# Fitting an antibody Fv to a bacterial acyl carrier protein

The chemical problem at this site is to cover exposed hydrophobic side chains on a small, acidic protein while satisfying the polar groups beside them. The target is a bacterial acyl carrier protein, and the site is mostly helical, with a short stretch of loop.

Target sequence: MTASILENLNDIFQNYFDDEDIQLNSTTTAADIDDWDSLAQVGLVISIEKKFGLKFTSAEIEQLSNIGEMVDLINEKS

Starting Fv: VH: QVQLVQSGAEVKKPGASVKVSCKASGYTFTSYAMNWVRQAPGQGLEWMGLIIPFFDYTNYAQKLQGRVTMTTDTSTSTAYMELRSLRSDDTAVYYCARSPFFLGFDYWGQGTLVTVSS VL: DIQMTQSPSSLSASVGDRVTITCKASQNISKFLGWYQQKPGKAPKRLIYSASTLQSGVPSRFSGSGSGTEFTLTISNLQPEDFATYYCQQHDWPSATFGQGTKLEIK

Here is the predicted structure of the unmutated complex.
């Protein structure tokens, strides 16, 4: 389940940024991806919500330090 | 300089629809959320919903789900809010308001009075 | 939807006074809280966003504090132009909700 979530996030990020070289791991942060601005953040969250059938708030997303914490949040809300 | 200019006041009968426009200038229209807020006479502010043109994304207040539609025309940088099946308690001033993501509403239109009476 | 409860609903004060308005959220909204001023016949004006960040051009006598579920707007050294209605707003995307307002009147 966790590996499948990370694989799906990696696909979402690669597709959003049109960058097949993106390789997410549990420690990946916004600083690791150059184009991850506030507009991109909204687009990524919308894509994640659609993929997993979930809803997030800004408060939930802001508290995440890295992709690993995003995976944990998705798993918890599933 | 960011400006939001709304269409003029409207008088409608119960059961009709109204469509209010909000023409934006001075910023990249597609990259911000456009919000709609109404205020009945003597009452507080009520958020109605938002639209983000870049993502073709809308989210409506639960109370208005099914009666409201928010759209944009990106070629004219104009947002629209349509409220259907009007009732007398829909009488209000309707505002558009821009939001930078996660930061609240920084610029507001001048307001459009919609009066619903028989 | 997140409920915002604002208190007091009205307040009388004199020029030079210090006043405090409180806003409570029905759930944790982190710092995603704004404060707005509205005068009769005019659109609201943003004073504060992200709980404590002052909007450019707003006088420093306005300040905001709080996080989570409880938030406070403080206005020091009240001026004649500060007599208006004040609203808190949760802006915890993807929604927004306003408090019911506080009318600040001259004593």
């Amino acid at each position: 389940m966790t590996a499948s979530i990370l694989e799906n996030l990696n696909d979402i990020f690669q597709n959003y940024f049109d960058d097949e070289d993106i390789q997410l791991n549990s420690t990946t942060t916004a600083a690791d991806i150059d184009d991850w601005d506030s507009l991109a953040q909204v687009g990524l969250v919308i894509s994640i919500e659609k993929k997993f059938g979930l809803k997030f708030t800004s408060a939930e997303i802001e508290q995440l330090s890295n992709i690993g914490e995003m995976v944990d949040l998705i798993n918890e809300k599933s | 300089q960011v400006q939001l200019v709304q269409s003029g006041a409207e008088v409608k009968k119960p059961g009709a629809s109204v469509k209010v426009s909000c023409k934006a200038s001075g910023y990249t229209f597609t990259s911000y959320a456009m919000n709609w807020v109404r205020q009945a006479p003597g009452q507080g502010l009520e958020w109605m919903g938002l639209i983000i043109p870049f993502f073709d994304y809308t989210n409506y207040a639960q109370k208005l789900q099914g009666r409201v539609t928010m759209t944009t025309d990106t070629s004219t940088s104009t947002a629209y809010m349509e409220l259907r099946s009007l009732r007398s308690d829909d009488t209000a001033v309707y505002y558009c308001a821009r939001s930078p993501f996660f930061l609240g509403f920084d610029y507001w239109g001048q307001g459009t009075l919609v009066t619903v009476s028989s | 939807d997140i409920q915002m409860t604002q208190s007091p609903s009205s307040l009388s004060a004199s020029v030079g006074d210090r006043v405090t308005i409180t806003c409570k959220a029905s759930q944790n909204i982190s710092k995603f809280l704004g404060w707005y001023q509205q005068k009769p016949g005019k659109a609201p004006k943003r004073l504060i966003y992200s709980a404590s960040t002052l909007q450019s051009g707003v006088p420093s006598r306005f300040s905001g504090s709080g996080s989570g579920t409880e938030f406070t707007l403080t206005i020091s050294n009240l001026q004649p132009e500060d007599f208006a209605t004040y609203y808190c707003q949760q802006h915890d995307w993807p929604s927004a909700t306003f408090g019911q307002g506080t009318k600040l009147e001259i004593k």

All structures and binding outcomes here come from a structure prediction model, with nothing measured at the bench. Numbering is sequential along each chain. Antibody residues are marked VH or VL, and unmarked residues belong to the target.

Initially, VH aromatics and VL W93 cover the hydrophobic patch around L39, V42 and I46, while other VL residues meet the more polar stretch from T57 to E62. Each mutant is built on the running best and compared with it.

## VH F102Y/L103E

VH F102Y/L103E is favored by the calculation and becomes the running best. In CDR-H3, the tyrosine keeps the phenylalanine's contacts with V42 and S58 but loses Q41, and VL W93 loses V45. Neither residue at VH 103 touches the target consistently. The contacts do not explain the gain, and neither substitution can be credited alone.

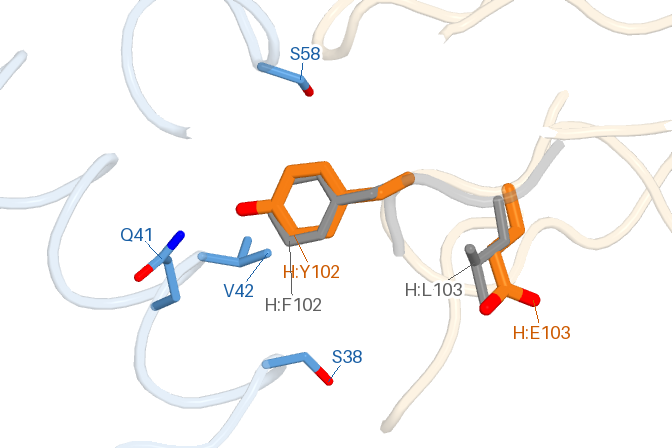
VH F102Y/L103E near Q41, V42 and S58, with old side chains gray, new ones orange and target residues blue. Here and below, any dashes link polar atoms that lie close in one sampled model; the description keeps to bonds found in a majority of the models.

## VH F55V with VL W93Q

Predicted affinity is far lower for VH F55V with VL W93Q. VH F55, in CDR-H2, lies against Y16, L39, V42, G43 and I46, while VL W93, in CDR-L3, covers V42 and I46. The model cannot place the mutant reliably. Removing both rings probably leaves too little to cover the patch, though their separate shares are unknown.

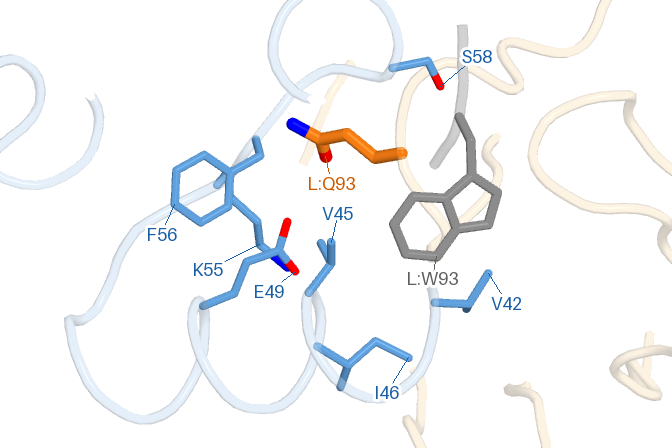
VL W93Q beside V42, V45, I46 and S58.

## VH Y102F with VL S30K

VH Y102F with VL S30K leaves predicted affinity about the same, so neither is kept. The restored phenylalanine regains Q41. In CDR-L1, lysine trades the serine's hydrogen bond to E62 for one to the A59 backbone, forming no salt bridge. VL W93 also gains V45, and VL P94 gains T57, so additional contacts need not bring a predicted benefit.

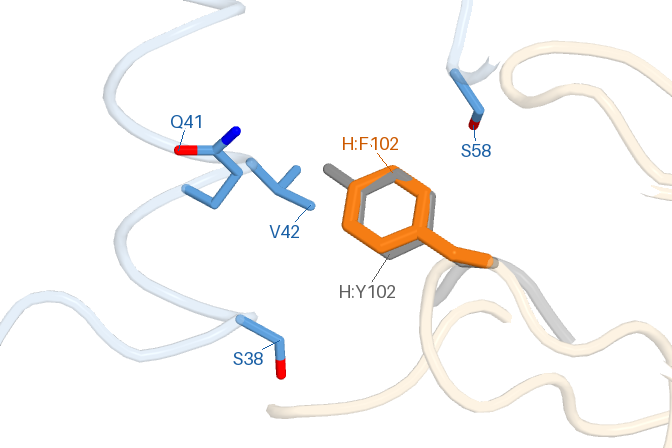
VH Y102F among S38, Q41, V42 and S58.

## VH S31I

The calculation is essentially indifferent to VH S31I, and serine stays. This CDR-H1 serine only grazes L39, whereas isoleucine rests against it. The pairing is chemically sensible, but may add little because VH aromatics already cover that leucine.

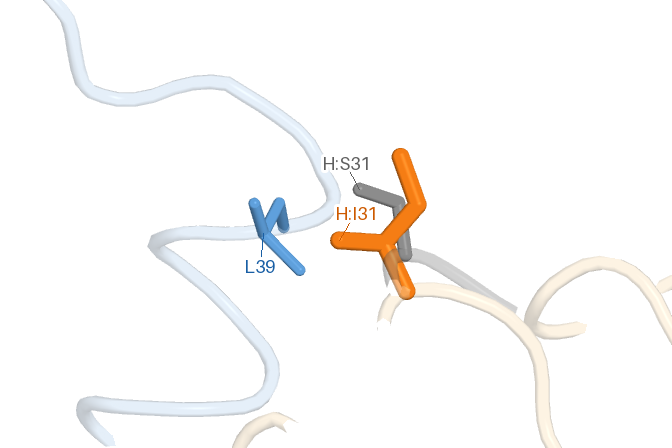
VH S31I next to L39.

## VH F55K

VH F55K is expected to reduce affinity. Lysine retains G43 and I46 and adds a hydrogen bond to S47, but gives up Y16, L39 and V42. A flexible, charged chain seems a poor replacement for a broad ring on this nonpolar surface, even with the new bond.

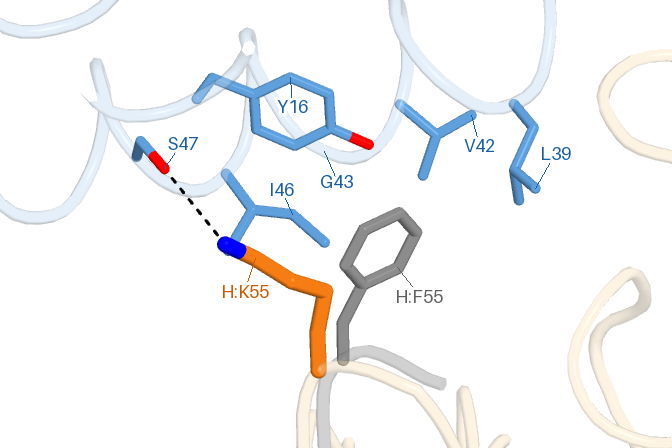
VH F55K with Y16, L39, V42, G43, I46 and S47.

## VH Y57T

By the model, VH Y57T is less likely to bind. Both tyrosine and threonine touch I46 from CDR-H2, so the contact partner does not explain the difference. The small, branched threonine may cover it less effectively than a flat ring.

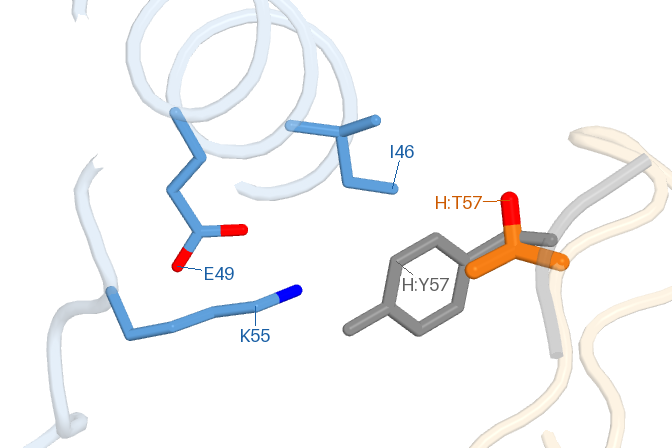
VH Y57T near I46, E49 and K55.

## VH F55R with VL F32L

VH F55R with VL F32L is strongly disfavored by the calculation, which finds no trustworthy arrangement for the complex. Arginine brings charge to the position facing the hydrophobic patch, and leucine removes the CDR-L1 ring lying against S58, A59 and E62. The lysine result makes arginine suspect, but the leucine may contribute too.

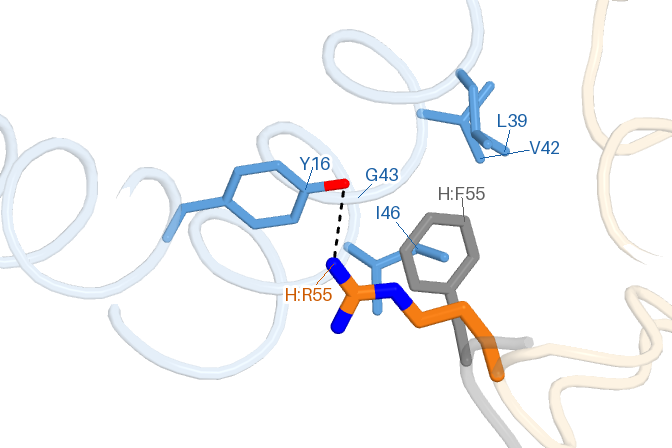
VH F55R facing Y16, L39, V42, G43 and I46.

## VL D92W

VL D92W is predicted to impair binding severely. The CDR-L3 aspartate hydrogen-bonds to T57 and to the backbone of S58 and A59, an arrangement well suited to a compact carboxylate. Tryptophan is much bulkier and cannot accept those bonds, which plausibly explains why the mutant has no dependable pose.

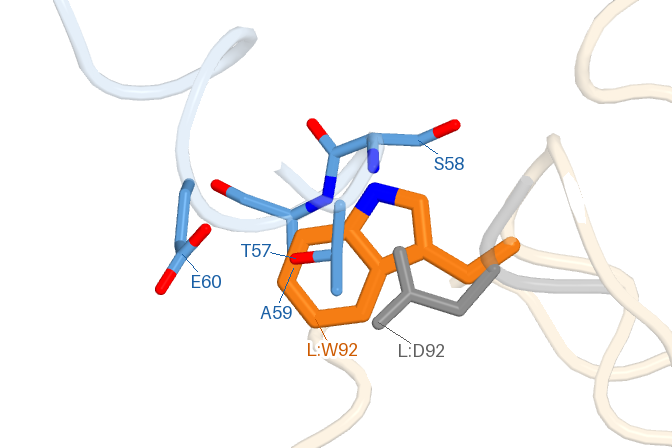
VL D92W laid onto the earlier design's pose, beside T57, S58, A59 and E60.

## VH F55R/Y57W

Predicted affinity drops sharply with VH F55R/Y57W, and the docking is too uncertain to assign new contacts. Both original rings touch I46, with VH F55 extending across the patch to Y16. Arginine at VH 55 again accompanies a large loss, although this pair cannot show what tryptophan does alone.

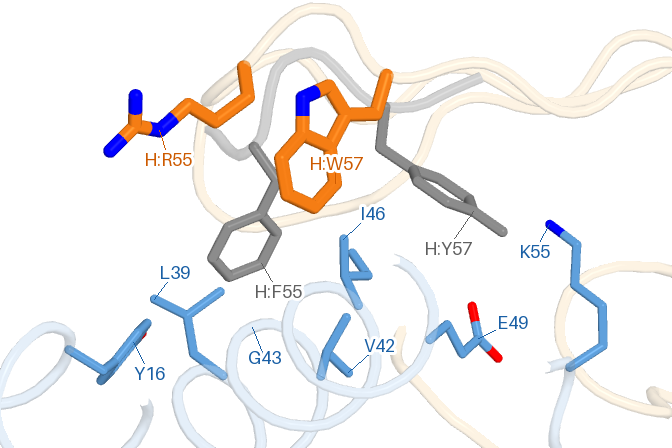
VH F55R/Y57W laid onto the earlier design's pose, near Y16, L39, V42 and I46.

## VL P94S

VL P94S is expected to enhance affinity greatly and joins VH F102Y/L103E in the running best. The CDR-L3 proline only brushes F56 and T57, and serine makes no persistent target contact.

The changes appear elsewhere. VL D92 gains contact and another hydrogen bond with S58 while releasing A59, VL W93 regains V45, and VH Y102 leaves V42. Proline restricts backbone geometry, so replacing it may let the loop seat its neighboring aspartate and tryptophan better.

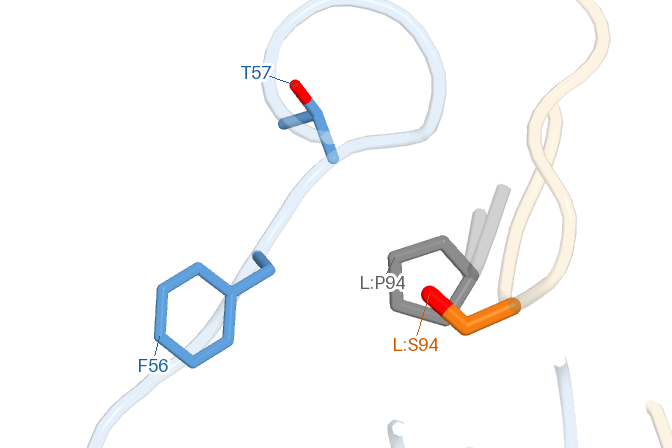
VL P94S beside F56 and T57.

## VH Y57I

VH Y57I is much less likely to bind, by the model. Isoleucine still touches I46, and VH Y102 even recovers V42, so the contacts leave the drop unexplained. Like threonine, isoleucine is β-branched and lacks a ring, suggesting that shape matters here beyond hydrophobicity.

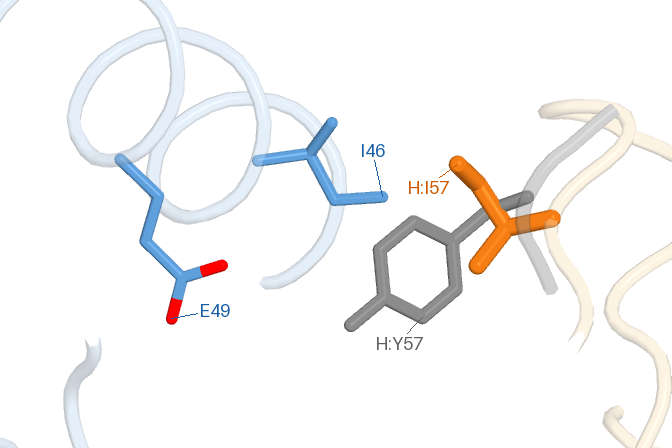
VH Y57I near I46 and E49.

## VL I29L

With VL I29L, predicted affinity hardly moves, and isoleucine is retained. Either isomer makes only glancing contact with A59 from CDR-L1, consistent with a peripheral position that tolerates a conservative swap.

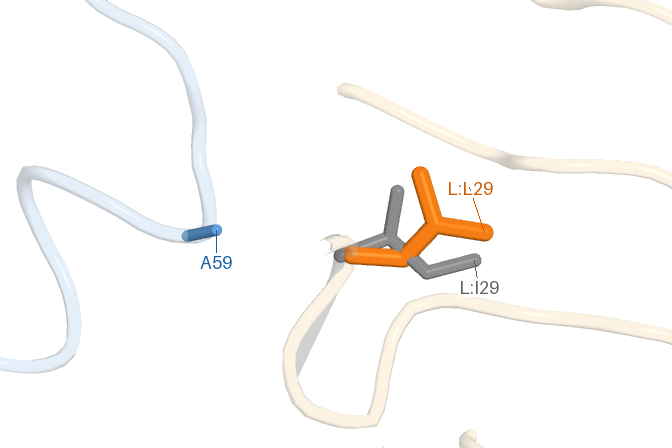
VL I29L next to A59.

## VH Y102P

VH Y102P is neither favored nor disfavored by the calculation and is not carried forward. Tyrosine now contacts S38 and S58, while proline scarcely reaches S58. The ring therefore seems dispensable in this background, unless proline compensates by stiffening CDR-H3.

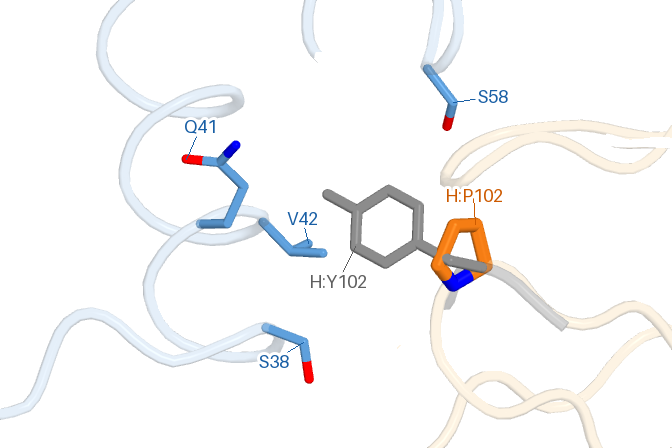
VH Y102P among S38, Q41, V42 and S58.

## VL F32K/D92M

A large loss of affinity is predicted for VL F32K/D92M, with no reliable binding geometry. Methionine cannot reproduce the aspartate's hydrogen bonds to S58, and lysine removes the ring against S58, A59 and E62. Lysine could in principle pair with E62, but nothing here supports that. Either substitution could drive the loss.

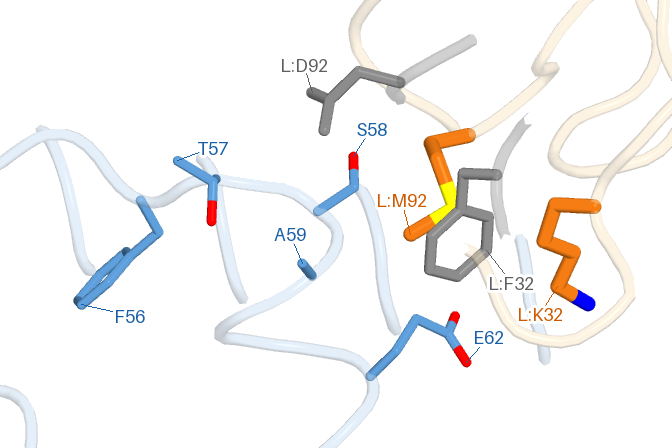
VL F32K/D92M around T57, S58, A59 and E62.

## VH Y57W

VH Y57W is expected to leave affinity roughly unchanged, so tyrosine remains. Tryptophan keeps the I46 contact, supporting the idea that this position prefers an aromatic ring. Its tolerance also points toward arginine as the problem in VH F55R/Y57W, although that mutant lacked VL P94S.

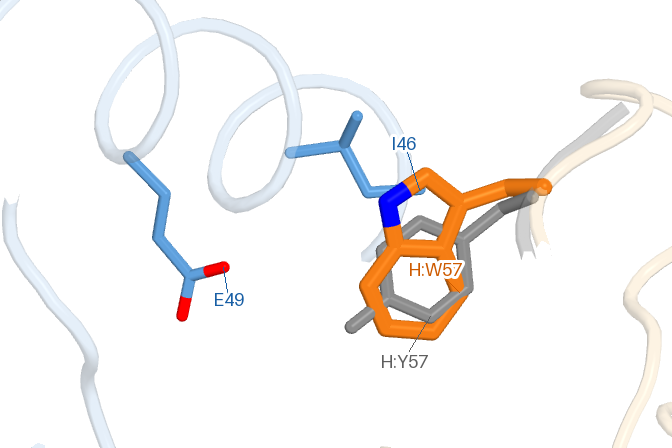
VH Y57W near I46 and E49.

## VH Y102S with VL W93Y

VH Y102S with VL W93Y is predicted to impair binding. Serine exchanges packing against S38 and S58 for a hydrogen bond to S58. At VL 93, tyrosine keeps V42, V45 and the hydrogen bonds to the F56 backbone and S58, but loses I46 and hydrogen-bonds to E49 instead of packing against it.

Since VH 102 tolerates proline, reduced hydrophobic coverage at VL 93 is a plausible cause, though neither substitution is isolated.

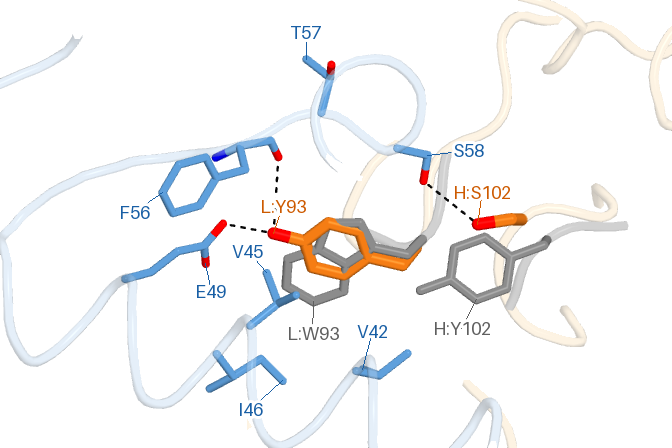
VH Y102S and VL W93Y with V42, V45, I46, E49, F56 and S58.

## VL I29V/S30A

Predicted affinity is about level for VL I29V/S30A, which is not adopted. Valine grazes A59 as isoleucine does. Alanine keeps the serine's A59 contact but cannot hydrogen-bond to E62. That bond may be worth little, as is common where water competes for the same groups.

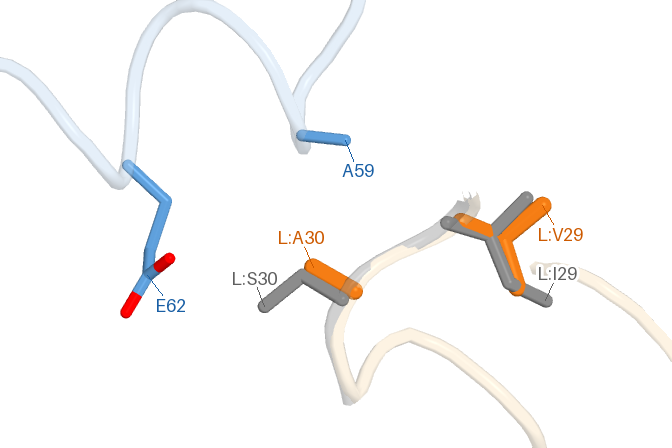
VL I29V/S30A beside A59 and E62.

## The resulting design

The best design overall carries VH F102Y/L103E and VL P94S. Its predicted affinity is far higher than the starting Fv's, and its interface is modelled with confidence.

Final Fv: VH: QVQLVQSGAEVKKPGASVKVSCKASGYTFTSYAMNWVRQAPGQGLEWMGLIIPFFDYTNYAQKLQGRVTMTTDTSTSTAYMELRSLRSDDTAVYYCARSPFYEGFDYWGQGTLVTVSS VL: DIQMTQSPSSLSASVGDRVTITCKASQNISKFLGWYQQKPGKAPKRLIYSASTLQSGVPSRFSGSGSGTEFTLTISNLQPEDFATYYCQQHDWSSATFGQGTKLEIK

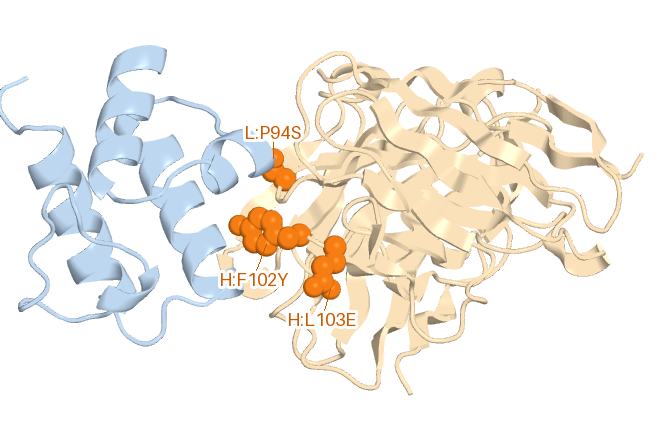
The final complex, with the target pale blue, the binder pale orange and side chains that differ from the start as orange spheres.

## What this target wants from a binder

The predictions favor broad aromatic coverage of the hydrophobic patch: phenylalanine at VH 55 across Y16, L39, V42, G43 and I46, and tyrosine or tryptophan at VH 57 against I46. Tryptophan at VL 93 also appears preferred over V42, V45 and I46, though it is only replaced in paired substitutions. VH F54 and VH F101 help cover L39 but are untested.

At the polar end, the model favors a compact hydrogen-bond acceptor, aspartate, at VL 92 facing T57 and S58, with serine over proline at VL 94. VL F32 is worth retaining against S58, A59 and E62, again on paired evidence only. VH 31, VH 102, VL 29 and VL 30 tolerate some variation.

The calculations argue against positive charge at VH 55, β-branched residues at VH 57, large nonpolar residues at VL 92, and trading hydrophobic coverage for an extra hydrogen bond.